Side-chain replacements in an antibody Fv against DNA damage-inducible protein I

The target was DNA damage-inducible protein I from Enterobacterales.

Target sequence: MRVEVTIDKTKPPPSGAIEALTIELSKRVNRQFPDAVIQVRYASANGLSVLRGRKTDRDLIEEIRQETWESADEWFSTE

Starting Fv, with the heavy (H:) and light (L:) chains each numbered sequentially: VH: QVQLVQSGAEVKKPGASVKVSCKAFGYTALVGRIHWVRQAPGQGLEWVGWIRMSSGDTNYAQKFQGRVTMTRDTSISTAYMELSRLRSDDTAVYYCARLEDGVWGLSIWGQGTMVTVSS VL: DIQMTQSPSSVSASVGDRVTIACRASESVNKFLNWYQQRPGKAPQLLIYAANNLESGVPSRFSGSGSGTDFTLTINSLQPEDFATYYCQQFNSKSWTFGGGTKLEIK

Backbone model:
């Protein structure tokens, strides 16, 4: 399973957030999908693509992505 | 794309409880967190807490611990905030709000629900 | 809880003026600081998130700066629709807090 998350390049998050997001999202997704490979990159729009996964897998990964994004205070260092 | 529609105004007596609803519309209605923010007449914004729509997990501001209960019904994409043991200084507009995808702030707001507590 | 102090509490200005609003956190919030605009009788609207990122549809005359404890919102060339109350808000801790607000009035 390959998971690609795109971040709208016109609305970049704070410096270092993409790298930290990749780490945290990989950790959370790998709890349920141990073999999943996660990539985060800039694009023209926010998005989620799941390769070699079922529809129900995509819906669950979408929920994990949104929760990871909304909990930045738990994983993105203030220092 | 995402909209939040709240229940109507309420008038309550001191000591009563109020339950405000917030219905979410749109493709992300069942994911993420619904925040509650209140504003007393002529005063500033005050964060009450949030509920995670998928799990029902909550996080409350310390000021409201023991008096606020947030719940949700995923079958109708609706979040609830219940405030008990009402006092006159709980008179406020209560907003629900959420983060839109790719934004780290409350970008989507309900219309607000006026709660008036008077004898 | 992280306390947010806004200054000034109110400011009078004319259309075309440049206005700067300050927000100070009681401890570092890194860049986890948002700005909201609220017009009378309306819900708040997100202007700026994570210190310096403009929300969609926000005019370029708005800008944010700062990191750690000291933040500013700047409005260049005020327009009639900019007369409103402005709030900063931190999201660096589990308990979110708003500043007390700055009311921007027409002179």
């Amino acid at each position: 399973m390959r998971v690609e998350v795109t971040i709208d390049k016109t609305k970049p998050p704070p410096s270092g957030a993409i790298e930290a997001l990749t780490i945290e999202l990989s950790k959370r997704v790998n709890r349920q999908f141990p073999d999943a490979v996660i990539q985060v990159r800039y694009a023209s729009a926010n998005g989620l693509s799941v390769l070699r996964g079922r529809k129900t897998d995509r819906d669950l990964i979408e929920e994990i992505r949104q929760e990871t994004w909304e909990s930045a205070d738990e994983w993105f260092s203030t220092e | 794309q995402v909209q939040l529609v709240q229940s109507g105004a309420e008038v309550k007596k001191p000591g009563a409880s109020v339950k405000v609803s917030c219905k979410a519309f749109g493709y992300t209605a069942l994911v993420g967190r619904i925040h509650w923010v209140r504003q007393a007449p002529g005063q500033g914004l005050e964060w009450v807490g949030w509920i995670r729509m998928s799990s029902g997990d909550t996080n409350y501001a310390q000021k409201f611990q023991g008096r606020v209960t947030m719940t949700r019904d995923t079958s109708i994409s609706t979040a609830y905030m219940e405030l008990s043991r009402l006092r006159s200084d709980d008179t406020a507009v209560y907003y629900c709000a959420r983060l839109e995808d790719g934004v780290w702030g409350l970008s989507i707001w309900g219309q607000g629900t006026m709660v008036t507590v008077s004898s | 809880d992280i306390q947010m102090t806004q200054s000034p509490s109110s400011v009078s200005a004319s259309v075309g003026d440049r206005v700067t609003i300050a927000c100070r956190a009681s401890e570092s919030v890194n860049k986890f600081l948002n700005w909201y605009q609220q017009r009378p009788g309306k819900a708040p609207q997100l202007l700026i998130y994570a210190a310096n990122n403009l929300e969609s549809g926000v005019p370029s005359r708005f800008s944010g700066s700062g990191s750690g404890t000291d933040f500013t919102l700047t409005i260049n060339s005020l327009q009639p629709e900019d007369f409103a109350t402005y709030y900063c808000q931190q999201f660096n801790s589990k308990s979110w807090t708003f500043g007390g607000g700055t009311k921007l009035e027409i002179k």

All structures and effects on binding were predicted by computer, and none was measured.

The first mutant, L:F32Y in CDR-L1, ranked worse than the starting design. L:Phe32 had rested against the target's Phe76. Tyrosine kept that contact and added a hydrogen bond to the Phe76 backbone. A hydroxyl must give up water to enter an interface, and perhaps the new bond did not repay that cost. The starting design remained the incumbent, the best design so far and the parent of the next mutant.

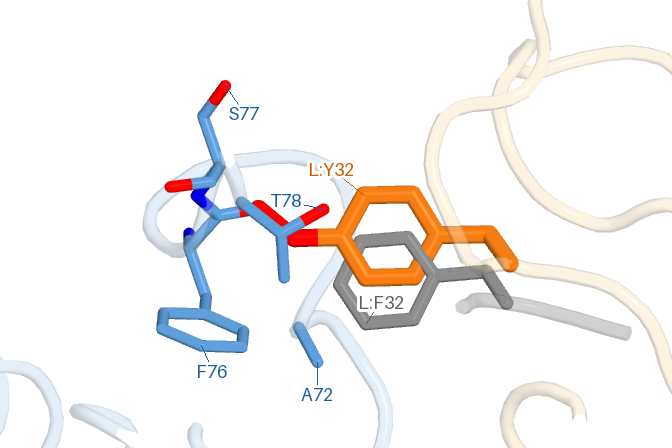
L:F32Y is shown with the old side chain in gray, the new one in orange, and target residues Ala72, Phe76, Ser77 and Thr78 in blue. In every panel, a dashed line is a polar contact in that particular model; the text counts only contacts that most of the models share.

In CDR-L2, L:N53D was predicted to be harmless but no help. Asparagine had grazed the target's Pro12, and aspartate only brushed Pro12, Pro13 and Pro14, which offer a charge no partner. Elsewhere, H:Arg33 traded a hydrogen bond to the backbone of target Glu70 for a salt bridge, while H:Leu99 and L:Asn30 lost packing contacts. The incumbent stayed.

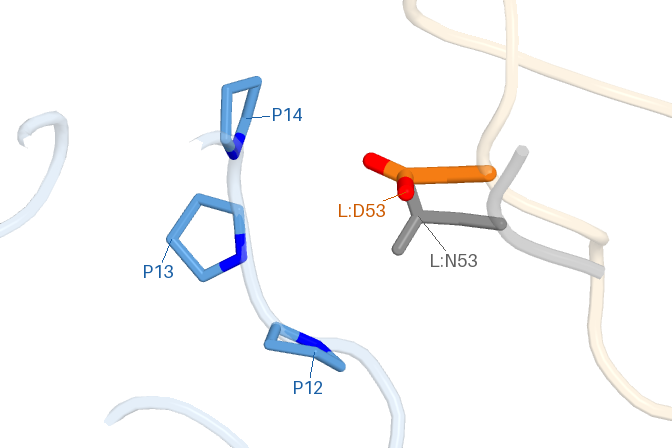
L:N53D is shown beside target residues Pro12, Pro13 and Pro14.

With H:V103S, in CDR-H3, predicted affinity was about the same. This residue hydrogen-bonded to the target's Trp69 through its own backbone, which serine could do as readily as valine, and that probably explained the tolerance. Its neighbor H:Trp104 picked up a contact with target Ala17, but the replacement was not kept.

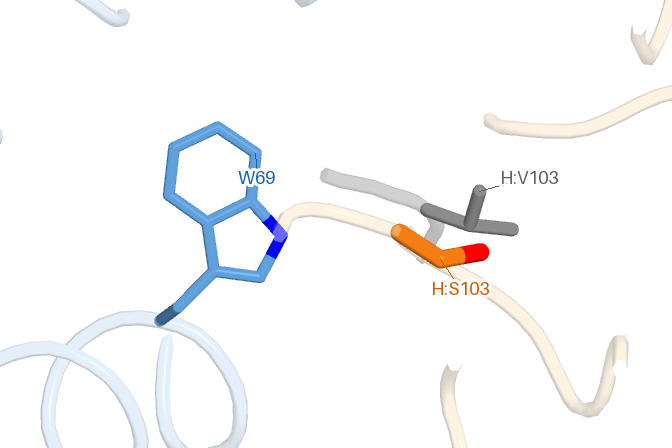
H:V103S is shown with the target's Trp69.

The predicted effect of L:S56T, in CDR-L2, was neutral. Serine had hardly reached the target's Lys11, whereas threonine formed a hydrogen bond with it. A bond to a flexible lysine on a loop may be worth little when water can serve equally well. Serine was retained.

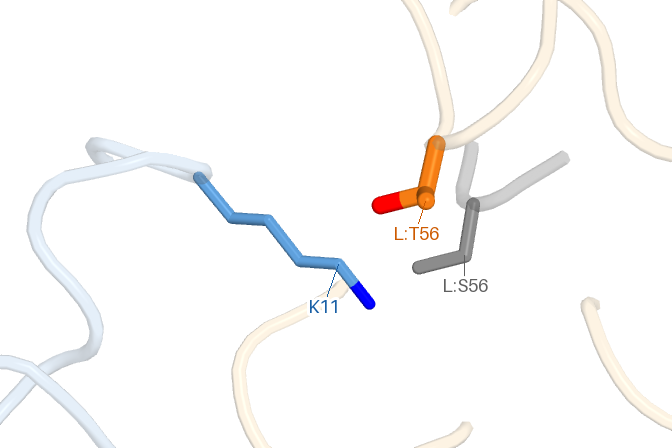
L:S56T appears next to the target's Lys11.

H:S54R, in CDR-H2, ranked level with the incumbent. Serine had both touched and hydrogen-bonded to Glu63, on a target helix. Arginine lay against the same glutamate and formed a salt bridge. The charges were complementary, but the cost of immobilizing and desolvating a long side chain may have canceled the attraction. The incumbent was unchanged.

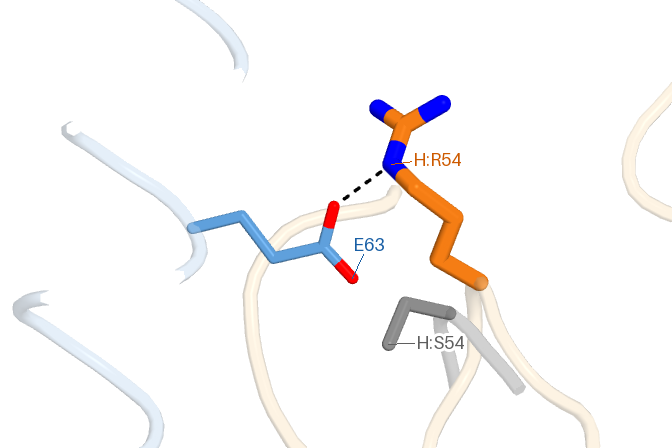
H:S54R is drawn with the target's Glu63.

Back in CDR-H3, H:G102I left predicted affinity essentially where it was. Glycine had made only glancing contact, while isoleucine settled against the target's Ile7, Asn46, Arg65 and Trp69. Meanwhile, the backbone hydrogen bond of H:Asp101 moved from target Asn46 to Gln66, H:Val103 lost its bond to Trp69, and L:Asn30 came away from target Thr78. New packing seemed to be offset by lost contacts, and glycine stayed.

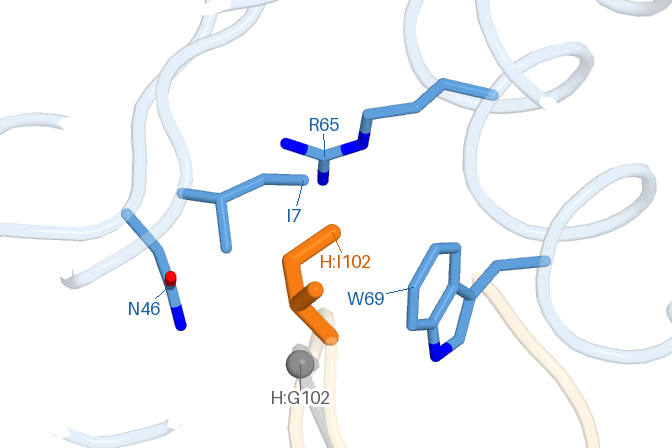
H:G102I is shown among target residues Ile7, Asn46, Arg65 and Trp69.

One position earlier, H:D101E was predicted neither to stabilize nor to destabilize the complex. Glutamate preserved aspartate's backbone hydrogen bond to the target's Asn46 and its salt bridge with Arg65. The longer side chain also leaned on Arg65, while H:Arg33 lost its bond to the backbone of target Glu70. Similar chemistry gave a similar result, and the mutant was set aside.

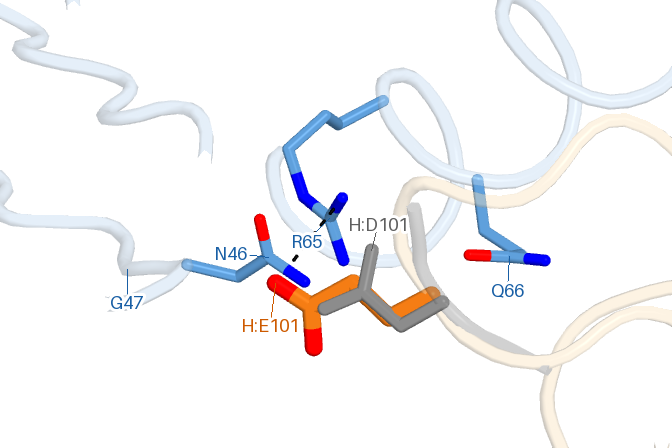
H:D101E appears with target residues Asn46, Gly47, Arg65 and Gln66.

In CDR-H2, H:S54A was predicted to be helpful. Alanine gave up serine's hydrogen bond to the target's Glu63 but stayed in contact with it. Nearby H:Arg52, already paired with target Glu67, now formed a salt bridge with Glu63 as well. Removing the hydroxyl may have freed the glutamate for an arginine that was already held in place, unlike the one introduced by H:S54R. This mutant became the incumbent.

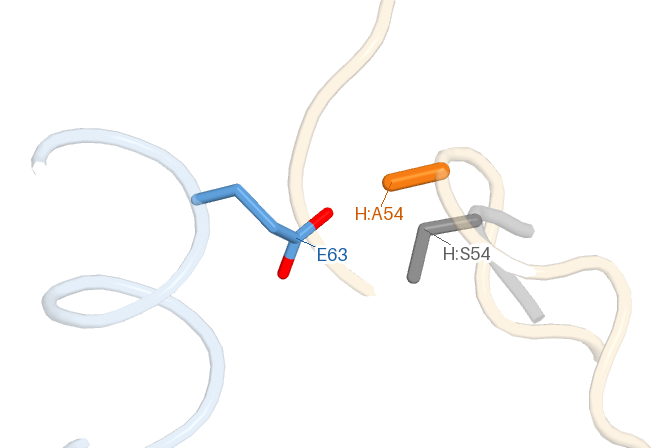
H:S54A is shown beside the target's Glu63.

Predicted affinity was lower with H:R52Y, in the same loop. Arginine had bridged the target's Glu63 and Glu67. Tyrosine still lay against Glu67 and found a hydrogen bond to target Glu74, but a neutral ring could make neither salt bridge. This acidic helix apparently favored a positive charge at that spot, and the incumbent kept H:Arg52.

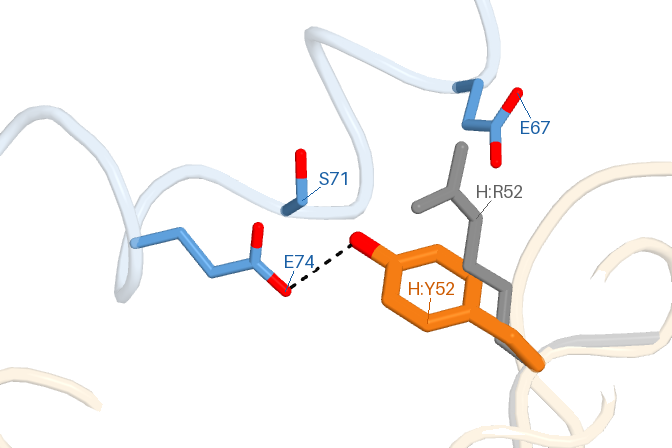
H:R52Y is shown with the old binder laid onto the new pose, alongside target residues Glu67, Ser71 and Glu74.

H:D101F, in CDR-H3, was predicted to stabilize the complex. Aspartate's salt bridge with the target's Arg65 disappeared, and the phenyl ring instead nestled against Val5 and Ile7 on a target strand, Asn46 on a loop, and Arg65 and Trp69 on the helix. Its backbone bonded to Gln66 rather than Asn46. H:Gly32 and H:Leu99 also gained backbone hydrogen bonds, to target Glu63 and Gln66 respectively. Despite the arginine, this patch offered considerable nonpolar surface, and covering it was probably worth more than the charge pair that either aspartate or glutamate supplied. The new incumbent carried H:S54A+H:D101F.

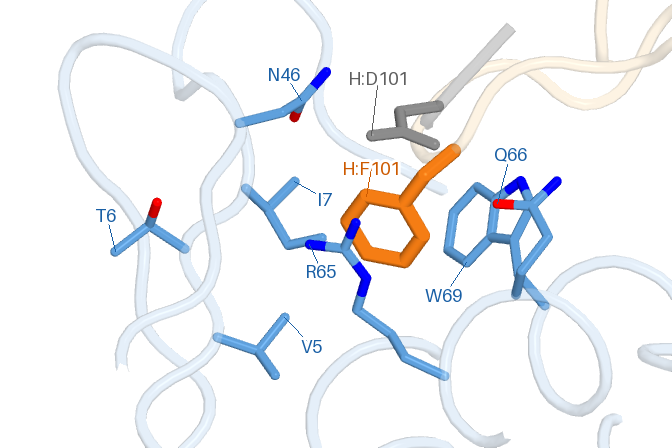
H:D101F is drawn among target residues including Val5, Ile7, Asn46, Arg65, Gln66 and Trp69.

For L:K31I, in CDR-L1, the predicted effect was positive. Lysine had only skimmed the target's Thr78, whereas isoleucine fitted against Pro14, Phe76 and Thr78. Its neighbors gained too: L:Asn30 hydrogen-bonded to target Ser77 and the backbone of Thr78, and L:Phe32 reached Ala72. A branched hydrocarbon plausibly suited the proline and phenyl rings better than a flexible, charged side chain, and may have steadied the loop. The replacement was carried forward, giving H:S54A+H:D101F+L:K31I.

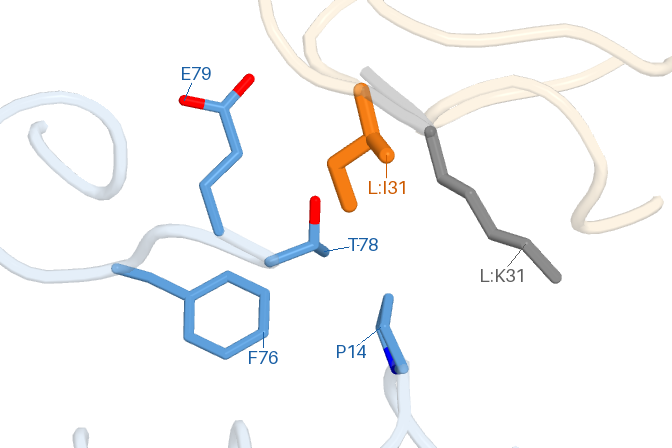
L:K31I is shown with target residues Pro14, Phe76, Thr78 and Glu79.

L:W96A, in CDR-L3, ranked about the same as that incumbent. Neither side chain had a lasting contact with the target, so the changes were indirect. L:Asn92 and L:Ser93 met target Asp73 and Ser71 respectively, H:Arg33 exchanged a backbone hydrogen bond to Glu70 for a salt bridge, and L:Phe32 lost Phe76. These shifts may have balanced out, and tryptophan was retained.

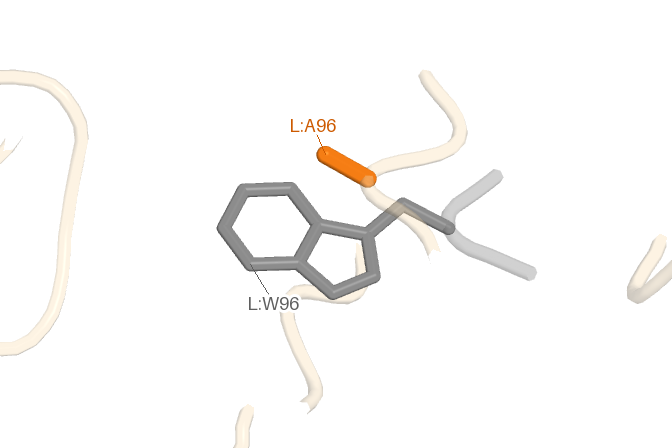
L:W96A is shown with no target residue near enough to be drawn.

In CDR-H3, H:F101P was predicted to be harmful. In the incumbent's model, the backbone of H:Phe101 now bonded to the target's Asn46, and proline kept a backbone bond there. It lost, however, the packing against Val5, Ile7, Asn46, Arg65 and Trp69. Proline also restricts a loop's shape, but the uncovered surface was the simpler explanation. The incumbent stood.

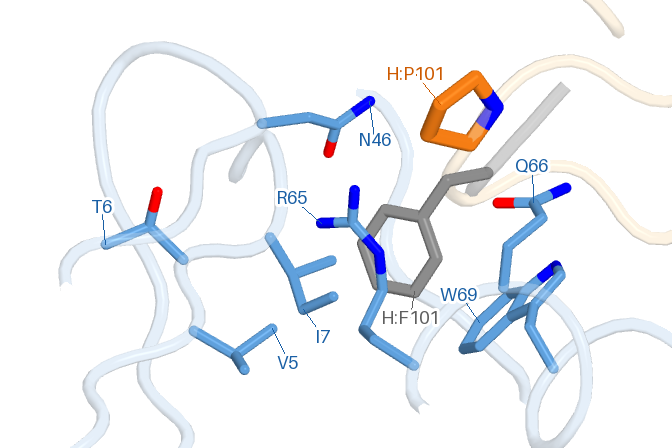
H:F101P appears with target residues including Val5, Ile7, Asn46, Arg65 and Trp69.

At the same position, H:F101T was predicted to destabilize the complex. Threonine kept the backbone bond to the target's Asn46, touched Asn46 and Arg65, and added a hydrogen bond to Gln66. It did not reach Val5, Ile7 or Trp69, and a bond between L:Ser56 and target Lys11, present in the incumbent, was also lost. Together with the proline result, this suggested that the phenyl ring's nonpolar reach was what counted. Phenylalanine stayed.

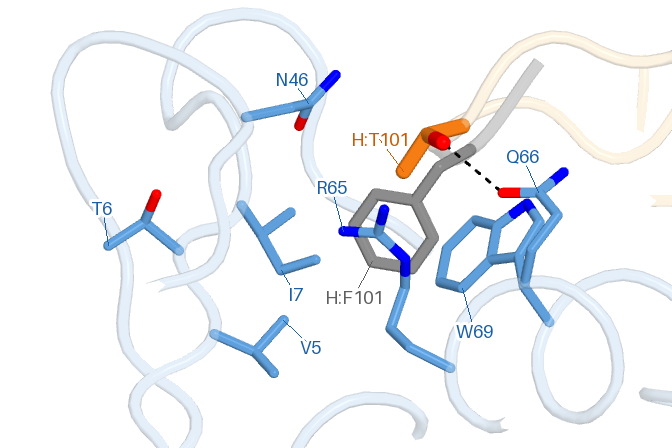
H:F101T is shown with target residues including Val5, Ile7, Asn46, Arg65, Gln66 and Trp69.

The framework replacement L:Y49E made no clear difference to predicted affinity. Tyrosine had scarcely met the target's Lys11, and glutamate formed a salt bridge with it. H:Arg33 also gained one with target Glu70. Against that, L:Ser56 lost its bond to Lys11, H:Trp104 lost contact with target Trp75, and L:Ile31 with Phe76. It looked like an even exchange, and the mutant was not adopted.

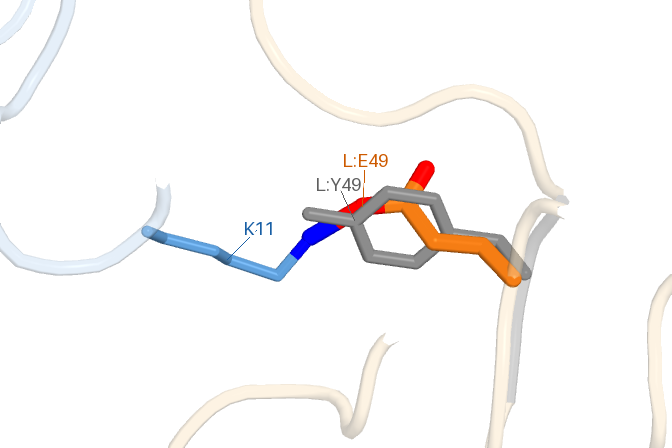
L:Y49E is drawn beside the target's Lys11.

H:A54S, which restored the starting residue in CDR-H2, was predicted to be harmless, ranking alongside the incumbent. Serine's hydrogen bond to the target's Glu63 replaced alanine's packing, and H:Arg52 lost its salt bridge to that glutamate. The earlier exchange of partners was thus reversed without a matching penalty, which the contacts did not explain. Alanine's advantage may have depended on the rest of the interface, mattering less once H:Phe101 and L:Ile31 were present. The incumbent kept alanine.

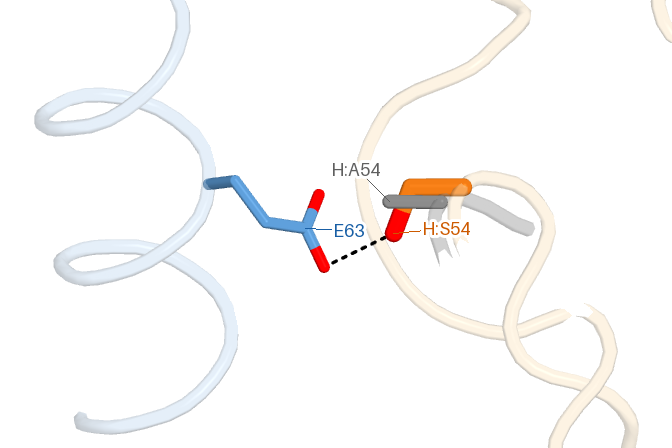
H:A54S is shown with the target's Glu63.

The best design overall was H:S54A+H:D101F+L:K31I, and its predicted affinity was far higher than that of the start, with a confidently modelled interface.

Final Fv: VH: QVQLVQSGAEVKKPGASVKVSCKAFGYTALVGRIHWVRQAPGQGLEWVGWIRMASGDTNYAQKFQGRVTMTRDTSISTAYMELSRLRSDDTAVYYCARLEFGVWGLSIWGQGTMVTVSS VL: DIQMTQSPSSVSASVGDRVTIACRASESVNIFLNWYQQRPGKAPQLLIYAANNLESGVPSRFSGSGSGTDFTLTINSLQPEDFATYYCQQFNSKSWTFGGGTKLEIK

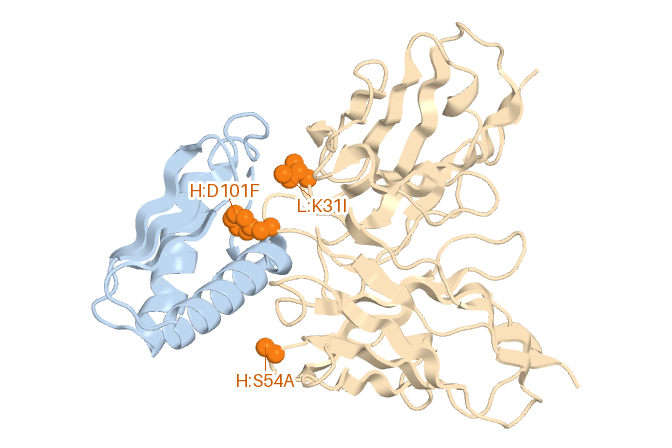
The whole final complex is shown with the target in pale blue, the binder in pale orange, and the side chains that differ from the start as orange spheres.

Taken together, the predictions favored a binder that covered two largely nonpolar patches and met an acidic helix with positive charge. At H:101 they preferred a large hydrophobic side chain, phenylalanine among those tried, reaching the target's Val5, Ile7 and Trp69. At L:31 they preferred isoleucine to lysine against target Pro14, Phe76 and Thr78, flanked by the aromatic rings of L:Phe32 and H:Trp104. Along the helix, H:Arg52 paired with target Glu63 and Glu67, and H:Arg33 with Glu67. The case for H:Trp104 and H:Arg33 rested on contacts alone, since neither was replaced. Position H:54 was more permissive, with alanine helping in one background and matching serine in another.

The changes to avoid, according to these predictions, were a small or acidic residue at H:101, tyrosine in place of the arginine at H:52, and a hydroxyl on the ring at L:32. Extra polar bonds to the target's Lys11 and extra bulk at H:102 brought no net gain. The models favored added nonpolar contact that left the neighboring backbone hydrogen bonds and the salt bridges to the acidic helix in place.